Client: The target is an MBL fold metallo-hydrolase from Bacteroidales.

Target sequence: MTKVTYLDHSGFALTTPQAILVFDYFRDPSHSLEKLLDHNKELPVVFFASHRHPDHYNSMIFNLAQNHERVYVLSNDIVIQQLHKGVSVAAMSKGDVLEDLPGGIKVKAFGSTDEGISFMVTTADGTTIFHAGDLNDWHWKDSSTEREVQKAENDFKVIVNRIKSEYPAIDIAMFPVDPRQGSDFARGATIFLEEIKVKDFFPMHFQGEHSEACDFALYVPADATSCHCLATPGESITL

Starting minibinder sequence: MERSLANLDVEVRNGRLIIRQKGEPPDLIVFFFLRNAPRQVAALAANPEIAEDLLEVRRIVEEERARRR

Predicted starting complex, target first:
Amino acid sequence: MTKVTYLDHSGFALTTPQAILVFDYFRDPSHSLEKLLDHNKELPVVFFASHRHPDHYNSMIFNLAQNHERVYVLSNDIVIQQLHKGVSVAAMSKGDVLEDLPGGIKVKAFGSTDEGISFMVTTADGTTIFHAGDLNDWHWKDSSTEREVQKAENDFKVIVNRIKSEYPAIDIAMFPVDPRQGSDFARGATIFLEEIKVKDFFPMHFQGEHSEACDFALYVPADATSCHCLATPGESITL
Amino acid sequence: MERSLANLDVEVRNGRLIIRQKGEPPDLIVFFFLRNAPRQVAALAANPEIAEDLLEVRRIVEEERARRR
């Protein structure tokens, strides 16, 4: 069983039988991660950060989970300038695979249309968990030329096709749906779900515009994908 | 390849650079993919207690990368 807890923005904590997986930690305003750590002291924690931007990487993660076995898996664009005693830190670029994570967890880094990487995590029981970071069709159609829009979409599709070639089906995906894009803001999520079979889909990166982002769920075929819009920090679902 | 420096133990295996600060248990364990290593090793030089060792780590990384295509 996997409990998915929304922290803030693109930040999620996934509680599995083998480990706590923390993606793109920004803030924990509901103190949900704090409580998860206190209630699961026996579990190792793997922190993932998709790129160096502050809303996806907060160096405070090195101060969290002090009483847990901890591993940090960071995009290579995040530069480590301090030594952190008693922890393991890995830097990844697209295409890299790391199979030595606690709890039998492995991860493959895929590309992004922004800086950094996206993460495909496989748990010991074979559950696949994808965190897109900022991977999306960032077309900005209301303020861009048709050529710029098509280039953004083509660049995005190249990456989706690479993911699809290895993972035509994914159990859990956390992916941007950002109404601040304006017209056709869900285009990237739509393409992703058309190309890859996703069981449980979690919109993110909506910056308080959750009402419009959650309306995306109305357009997802319910027999293909369960769309879970966790909009309030600390909100969770057990899958 | 393995090398023991003044403050660091360094290993390169299977395209990975592993750096362990000496101690029991080790105070620091970091691992970089070798193709990522130059940027990350350069950033660690900001830590004065290991900066001298990191000059040799840079040389090791350059040698190991030169062996790969």
């Amino acid at each position: 069983m996997t409990k998915v807890t929304y922290l803030d923005h693109s930040g999620f904590a996934l509680t599995t039988p083998q480990a706590i997986l923390v993606f793109d930690y920004f803030r924990d305003p509901s103190h949900s991660l704090e409580k998860l750590l206190d209630h699961n002291k026996e579990l190792p924690v793997v922190f993932f950060a998709s790129h160096r931007h502050p809303d996806h990487y907060n160096s405070m993660i090195f101060n969290l989970a002090q009483n847990h076995e901890r591993v940090y898996v960071l995009s290579n664009d995040i530069v480590i300038q301090q030594l952190h005693k008693g922890v393991s830190v890995a830097a990844m670029s697209k295409g890299d695979v790391l199979e030595d994570l606690p709890g039998g967890i492995k991860v493959k880094a895929f590309g992004s249309t922004d800086e950094g990487i996206s993460f495909m995590v496989t748990t010991a029981d074979g559950t696949t968990i994808f965190h897109a970071g900022d991977l999306n069709d960032w077309h900005w159609k209301d303020s861009s030329t048709e050529r710029e829009v098509q280039k953004a979409e083509n660049d995005f599709k190249v990456i989706v096709n690479r993911i699809k070639s290895e993972y035509p089906a994914i159990d859990i995906a956390m992916f941007p749906v950002d109404p601040r894009q304006g017209s056709d803001f869900a285009r990237g999520a739509t393409i992703f779900l058309e190309e890859i079979k996703v069981k449980d889909f979690f919109p993110m990166h909506f910056q308080g515009e959750h009402s419009e982002a959650c309306d995306f769920a109305l357009y997802v075929p319910a027999d293909a994908t369960s769309c879970h819009c966790l909009a309030t920090p600390g909100e969770s679902i057990t899958l | 390849m393995e090398r023991s420096l003044a403050n660091l133990d360094v290993e390169v295996r299977n395209g990975r650079l592993i750096i362990r600060q000496k101690g029991e248990p080790p105070d620091l364990i970091v691992f970089f993919f070798l193709r990522n290593a130059p940027r990350q090793v350069a950033a660690l030089a900001a830590n004065p207690e290991i900066a001298e060792d990191l000059l040799e780590v840079r040389r090791i990384v350059e040698e190991e990368r030169a062996r790969r295509r």

Consultant: All structures and binding changes here are computed predictions, not measurements.

Client: What happens with L28->Y and V30->I in the binder?

Consultant: The pair is predicted to be harmless, with no real gain. Both positions lie on the binder strand that pairs with the target. Y28 rests against target L83 as leucine does, while I30 only grazes L83 and V89, the valine's partner. The starting design remains the parent sequence.

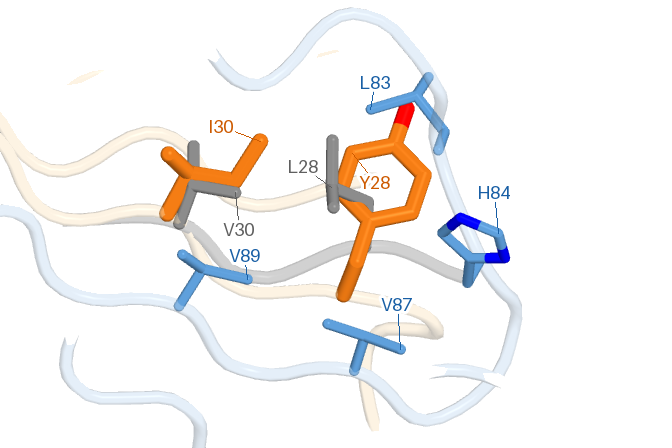
L28->Y and V30->I near target L83 and V89, with old side chains gray, new ones orange and target residues blue. Throughout, dashed lines are the polar contacts of just the one model drawn; some don't hold up in repeat predictions, and the text doesn't count them.

Client: And N36->R, in the binder's first helix?

Consultant: Expect a weaker binder. N36 touches target N76 and hydrogen-bonds to S93, D96 and the A91 backbone. A long arginine may not fit this polar niche, but the variant's placement is too uncertain to tell.

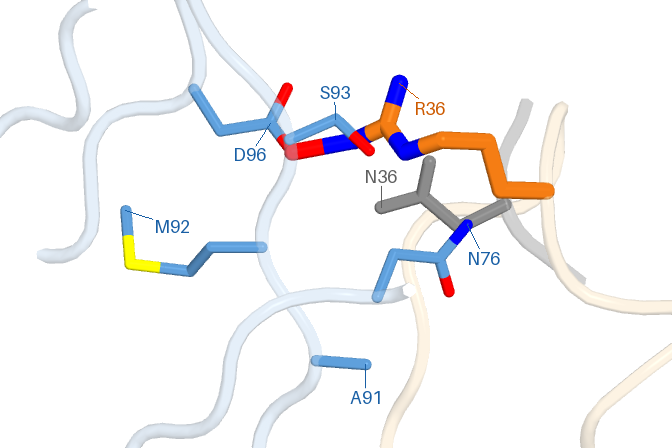
N36->R beside target N76, A91, S93 and D96.

Client: What about R16->M?

Consultant: This mutation is predicted to be very helpful. On a neighboring binder strand, R16 makes a salt bridge with target D100 and a hydrogen bond to the V97 backbone. Methionine trades these for contact with target L98, suggesting that nonpolar contact is worth more here than an exposed charge pair. Binder D27 also gains a backbone bond to target H84. This variant becomes the parent sequence.

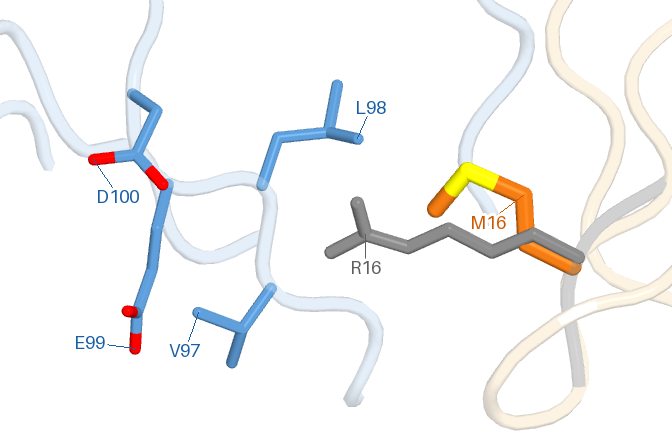
R16->M near target V97, L98 and D100.

Client: How does F31->V compare with that parent?

Consultant: It is expected to bind more weakly. Valine keeps the binder strand's backbone bonds to target V89 and A91 and still touches A90, but loses S88. The aromatic ring probably covers this surface better than a short side chain can.

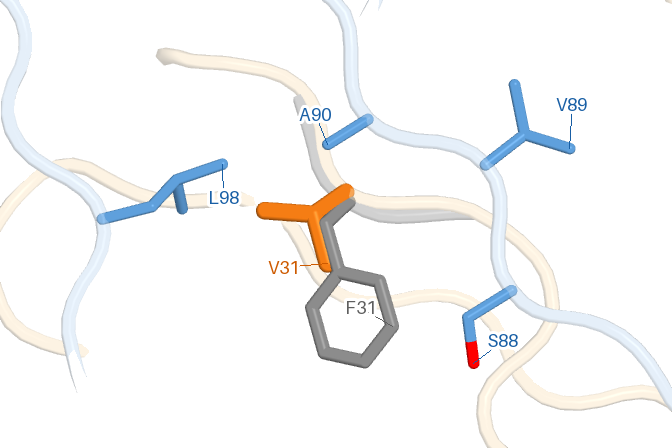
F31->V against target S88, V89 and A90.

Client: What do M16->I and I29->T do together?

Consultant: They are predicted to be harmful. Binder I16 only brushes target L98. On the pairing strand, T29 forms backbone bonds with target V87 and V89, but lacks isoleucine's side-chain contact with V87. Either mutation could be responsible.

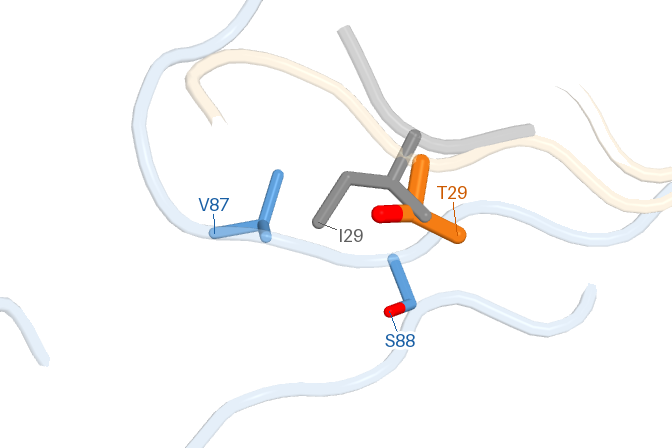
I29->T beside target V87 and S88.

Client: And I29->Y with F33->D?

Consultant: A much weaker binder is expected. In the parent sequence, I29 lies against target V87 and S88, and F33 against target D96 and L98. The variant has no reliable placement, so I can only infer that tyrosine crowds the strand or that aspartate is repelled by D96.

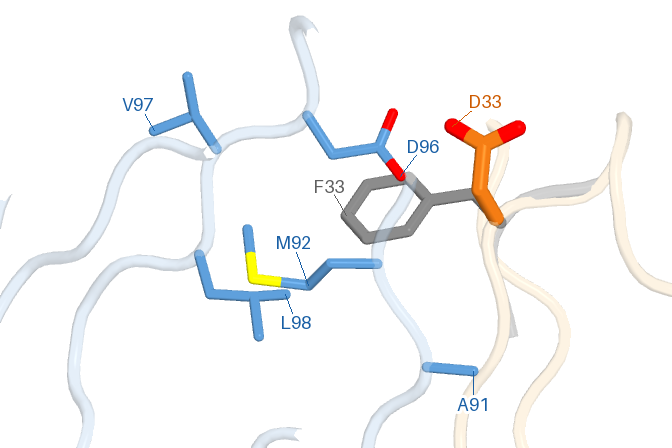
F33->D near target D96 and L98.

Client: What about P25->L with I29->V?

Consultant: The prediction is that they are harmful. The binder's loop proline touches target K85, whereas leucine finds no lasting partner. V29 makes backbone bonds but gives up side-chain contact with target V87 and S88. This variant cannot separate the two effects.

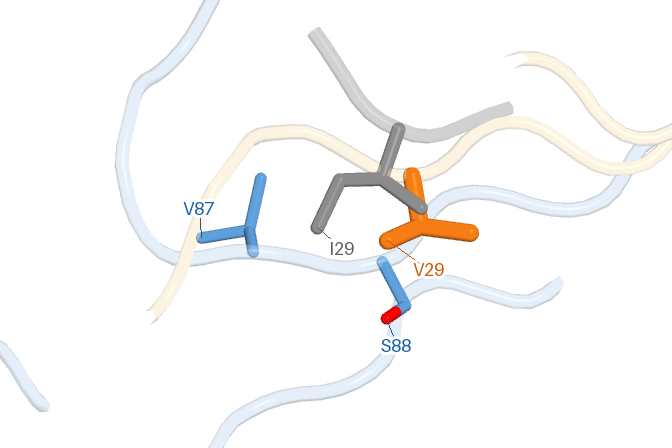
I29->V, from the double mutant, next to target V87 and S88.

Client: And I29->V alone?

Consultant: That is also expected to weaken binding, so the loss doesn't require P25->L. The backbone bond to target V89 survives, but side-chain contact with V87 and S88 goes, as do bonds from binder P26 and D27 to target G86 and H84. Isoleucine's extra methyl group seems to help seat the strand and adjoining loop.

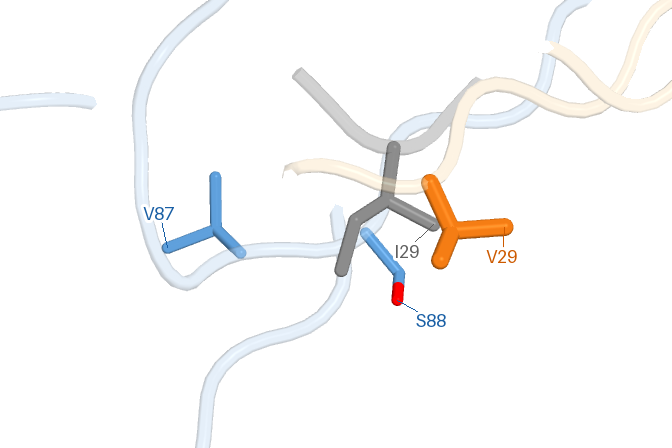
I29->V alone, with target V87 and S88.

Client: How does L28->Y fare with I29->L?

Consultant: This combination is predicted to be very harmful. Binder Y28 still touches target L83, but L29 keeps only backbone bonds, losing side-chain contact with target V87 and S88. Since Y28 appears in an earlier harmless pair, I suspect leucine's different branching, though neither mutation is isolated.

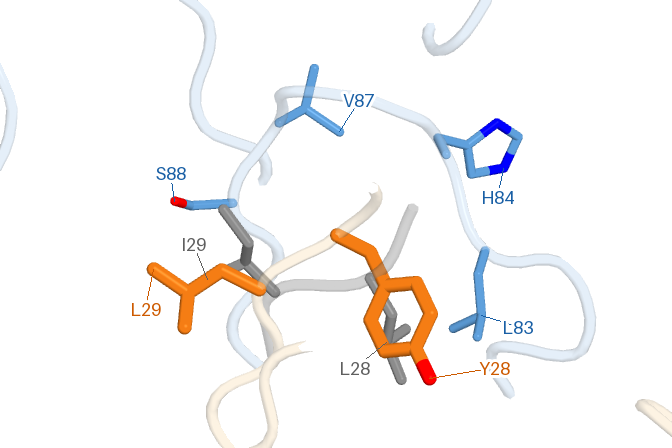
I29->L and L28->Y near target L83, V87 and S88.

Client: What about L28->K and F31->N?

Consultant: The variant is expected to be a far weaker binder. Binder K28 stretches along target L83, H84 and K85. N31 hydrogen-bonds to target S88, but loses contact with A90 and the backbone bond to A91. Losing the ring may matter, as with valine, and so may placing a positive charge near K85.

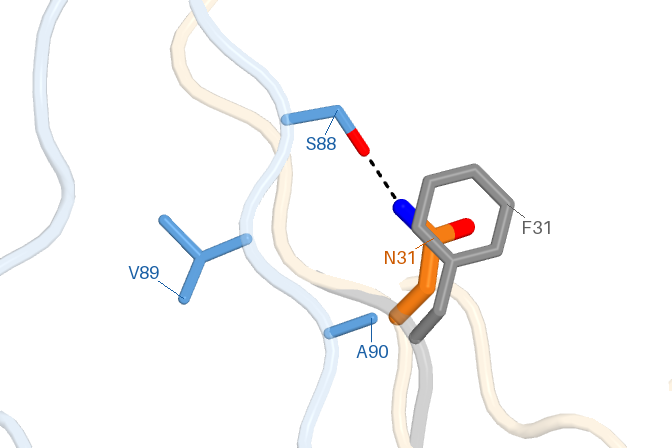
F31->N beside target S88, V89 and A90.

Client: And M16->W with N47->I?

Consultant: Together they are predicted to be strongly harmful. Binder W16 still meets target L98. In a binder loop, I47 touches target Q81, Q82 and L83, but cannot make asparagine's hydrogen bond to the Q81 backbone. That loss or tryptophan's bulk could explain the result.

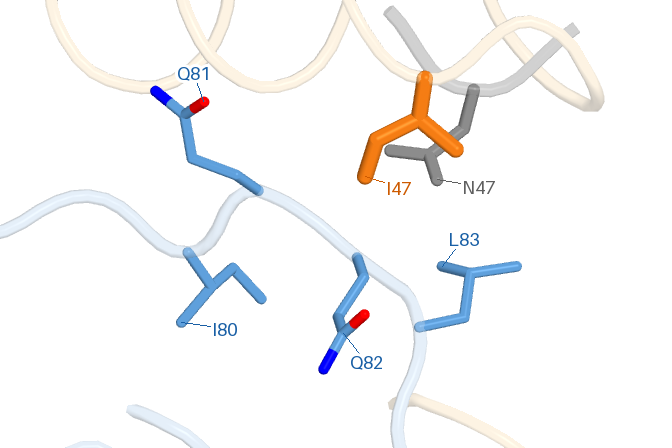
N47->I against target Q81, Q82 and L83.

Client: What happens with M16->I and L28->S?

Consultant: A much stronger binder is expected. Binder I16 has only a glancing contact with target L98. S28 exchanges leucine's contact with target L83 for hydrogen bonds to the H84 and G86 backbone. Meanwhile, binder Q21 reaches L83, and binder D27 forms a backbone bond with target V87. A small hydroxyl plausibly suits this loop's exposed backbone, although the credit belongs to the pair. This is the new parent sequence.

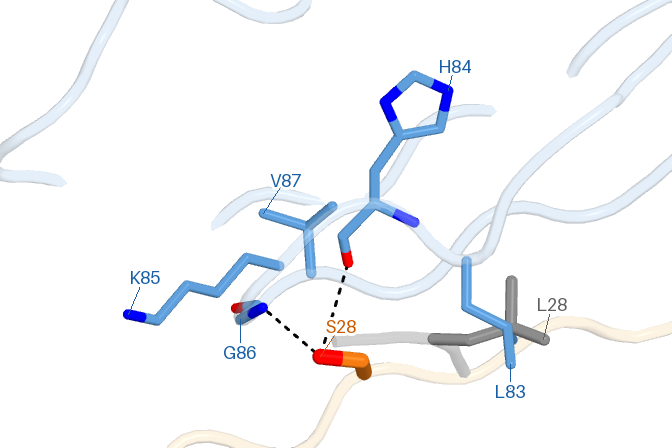
L28->S at the target loop from L83 to V87.

Client: From there, what about S28->P and F31->L?

Consultant: They are predicted to do great harm. Binder P28 touches target H84 but cannot donate serine's hydrogen bonds, and the bond between binder D27 and target V87 disappears. L31, like valine, keeps target A90 but loses S88. Both mutations may contribute.

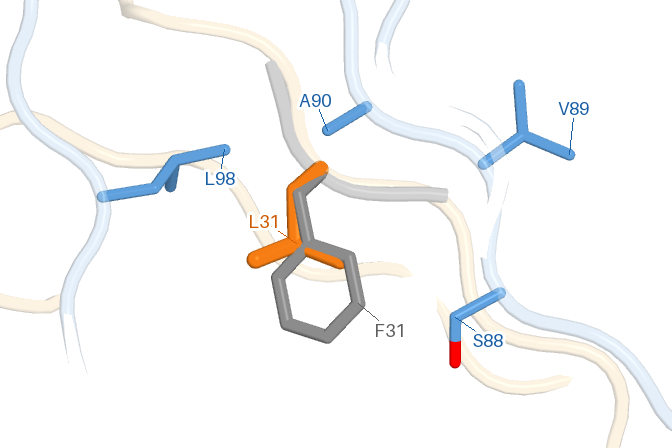
F31->L near target S88, V89 and A90.

Client: And S28->R with F32->W?

Consultant: Binding is expected to be much weaker. Binder R28 lies along target L83, H84 and K85, bonding to the L83 backbone in place of H84 and G86. W32 keeps target A91 but loses phenylalanine's contact with I80. Either larger side chain may disturb the strand's fit.

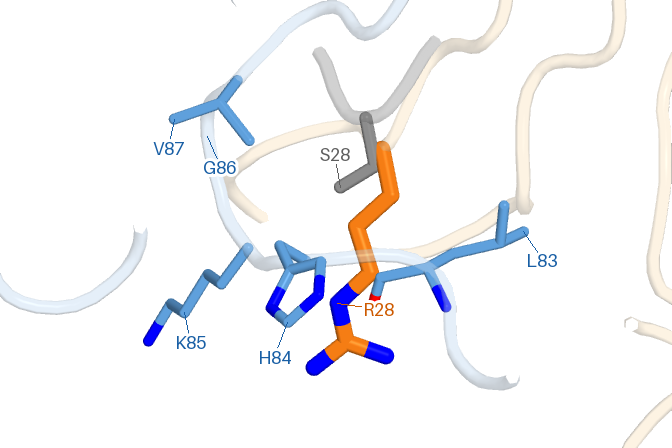
S28->R beside target L83, H84, K85 and G86.

Client: What does L44->F do?

Consultant: It is predicted to be harmful. This binder helix position already touches target Q81 and Q82, and phenylalanine adds I80 and L83. The added contacts don't explain the loss, though the ring may fit awkwardly.

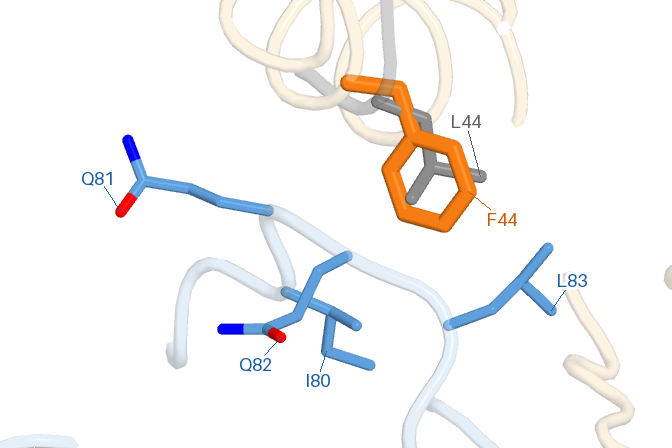
L44->F against target I80, Q81, Q82 and L83.

Client: And R39->N?

Consultant: The mutation is predicted to be harmless, leaving binding about the same. In the binder helix, R39 touches target N76 and bonds to its backbone, while the shorter asparagine makes no persistent contact. That interaction seems dispensable, perhaps because binder Q40 also holds N76. The parent sequence stays.

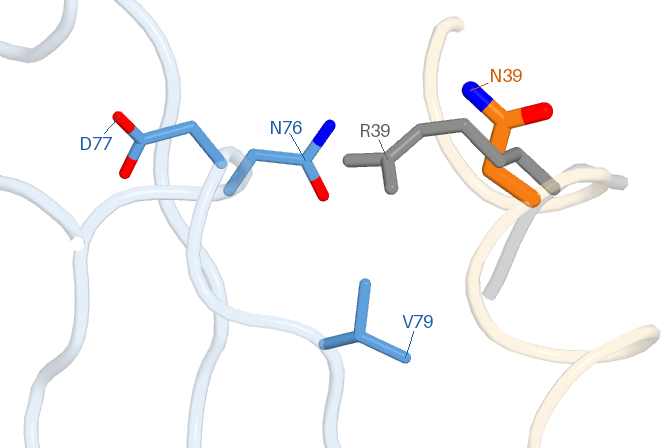
R39->N near target N76, D77 and V79.

Client: Which design is best overall?

Consultant: The one carrying R16->I, reached through methionine, and L28->S. It is expected to be a much stronger binder than the start, and its interface is confidently predicted.

Final sequence: MERSLANLDVEVRNGILIIRQKGEPPDSIVFFFLRNAPRQVAALAANPEIAEDLLEVRRIVEEERARRR

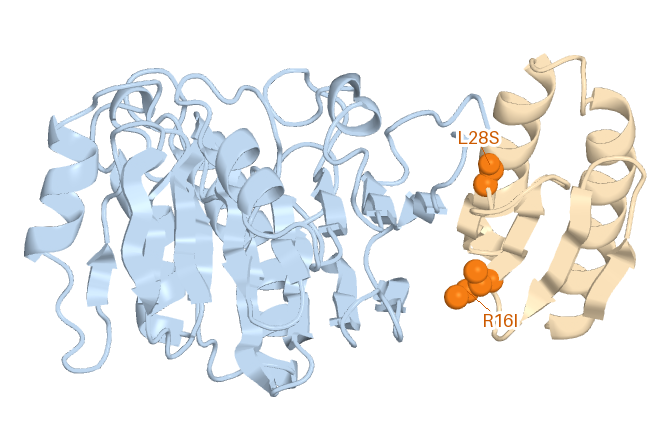
The final complex, with the target pale blue, the binder pale orange and the side chains that differ from the start as orange spheres.

Client: So what does this target want from a binder?

Consultant: The predictions favor a strand whose backbone pairs with target V87, V89 and A91, through binder D27, I29 and F31. They prefer isoleucine at 29 and phenylalanine at 31, both touching target S88. Binder F32 covers target I80 and A91, and F33 covers D96 and L98, though these are only changed in pairs.

A medium-sized nonpolar residue is favored at binder position 16, near target L98. Alongside I16, serine is favored at 28, where it bonds to the target loop's backbone. On the binder helix, R35 pairs with target D96, N36 and Q40 supply hydrogen bonds around target S93 and N76, and leucine suits 44. Position 39 tolerates asparagine.

The predictions argue against shrinking 29 or 31, and against arginine at 36 or phenylalanine at 44. Proline or a positive charge at 28, aspartate at 33, isoleucine at 47 and tryptophan at 16 or 32 are also suspect, but only on evidence from paired mutations.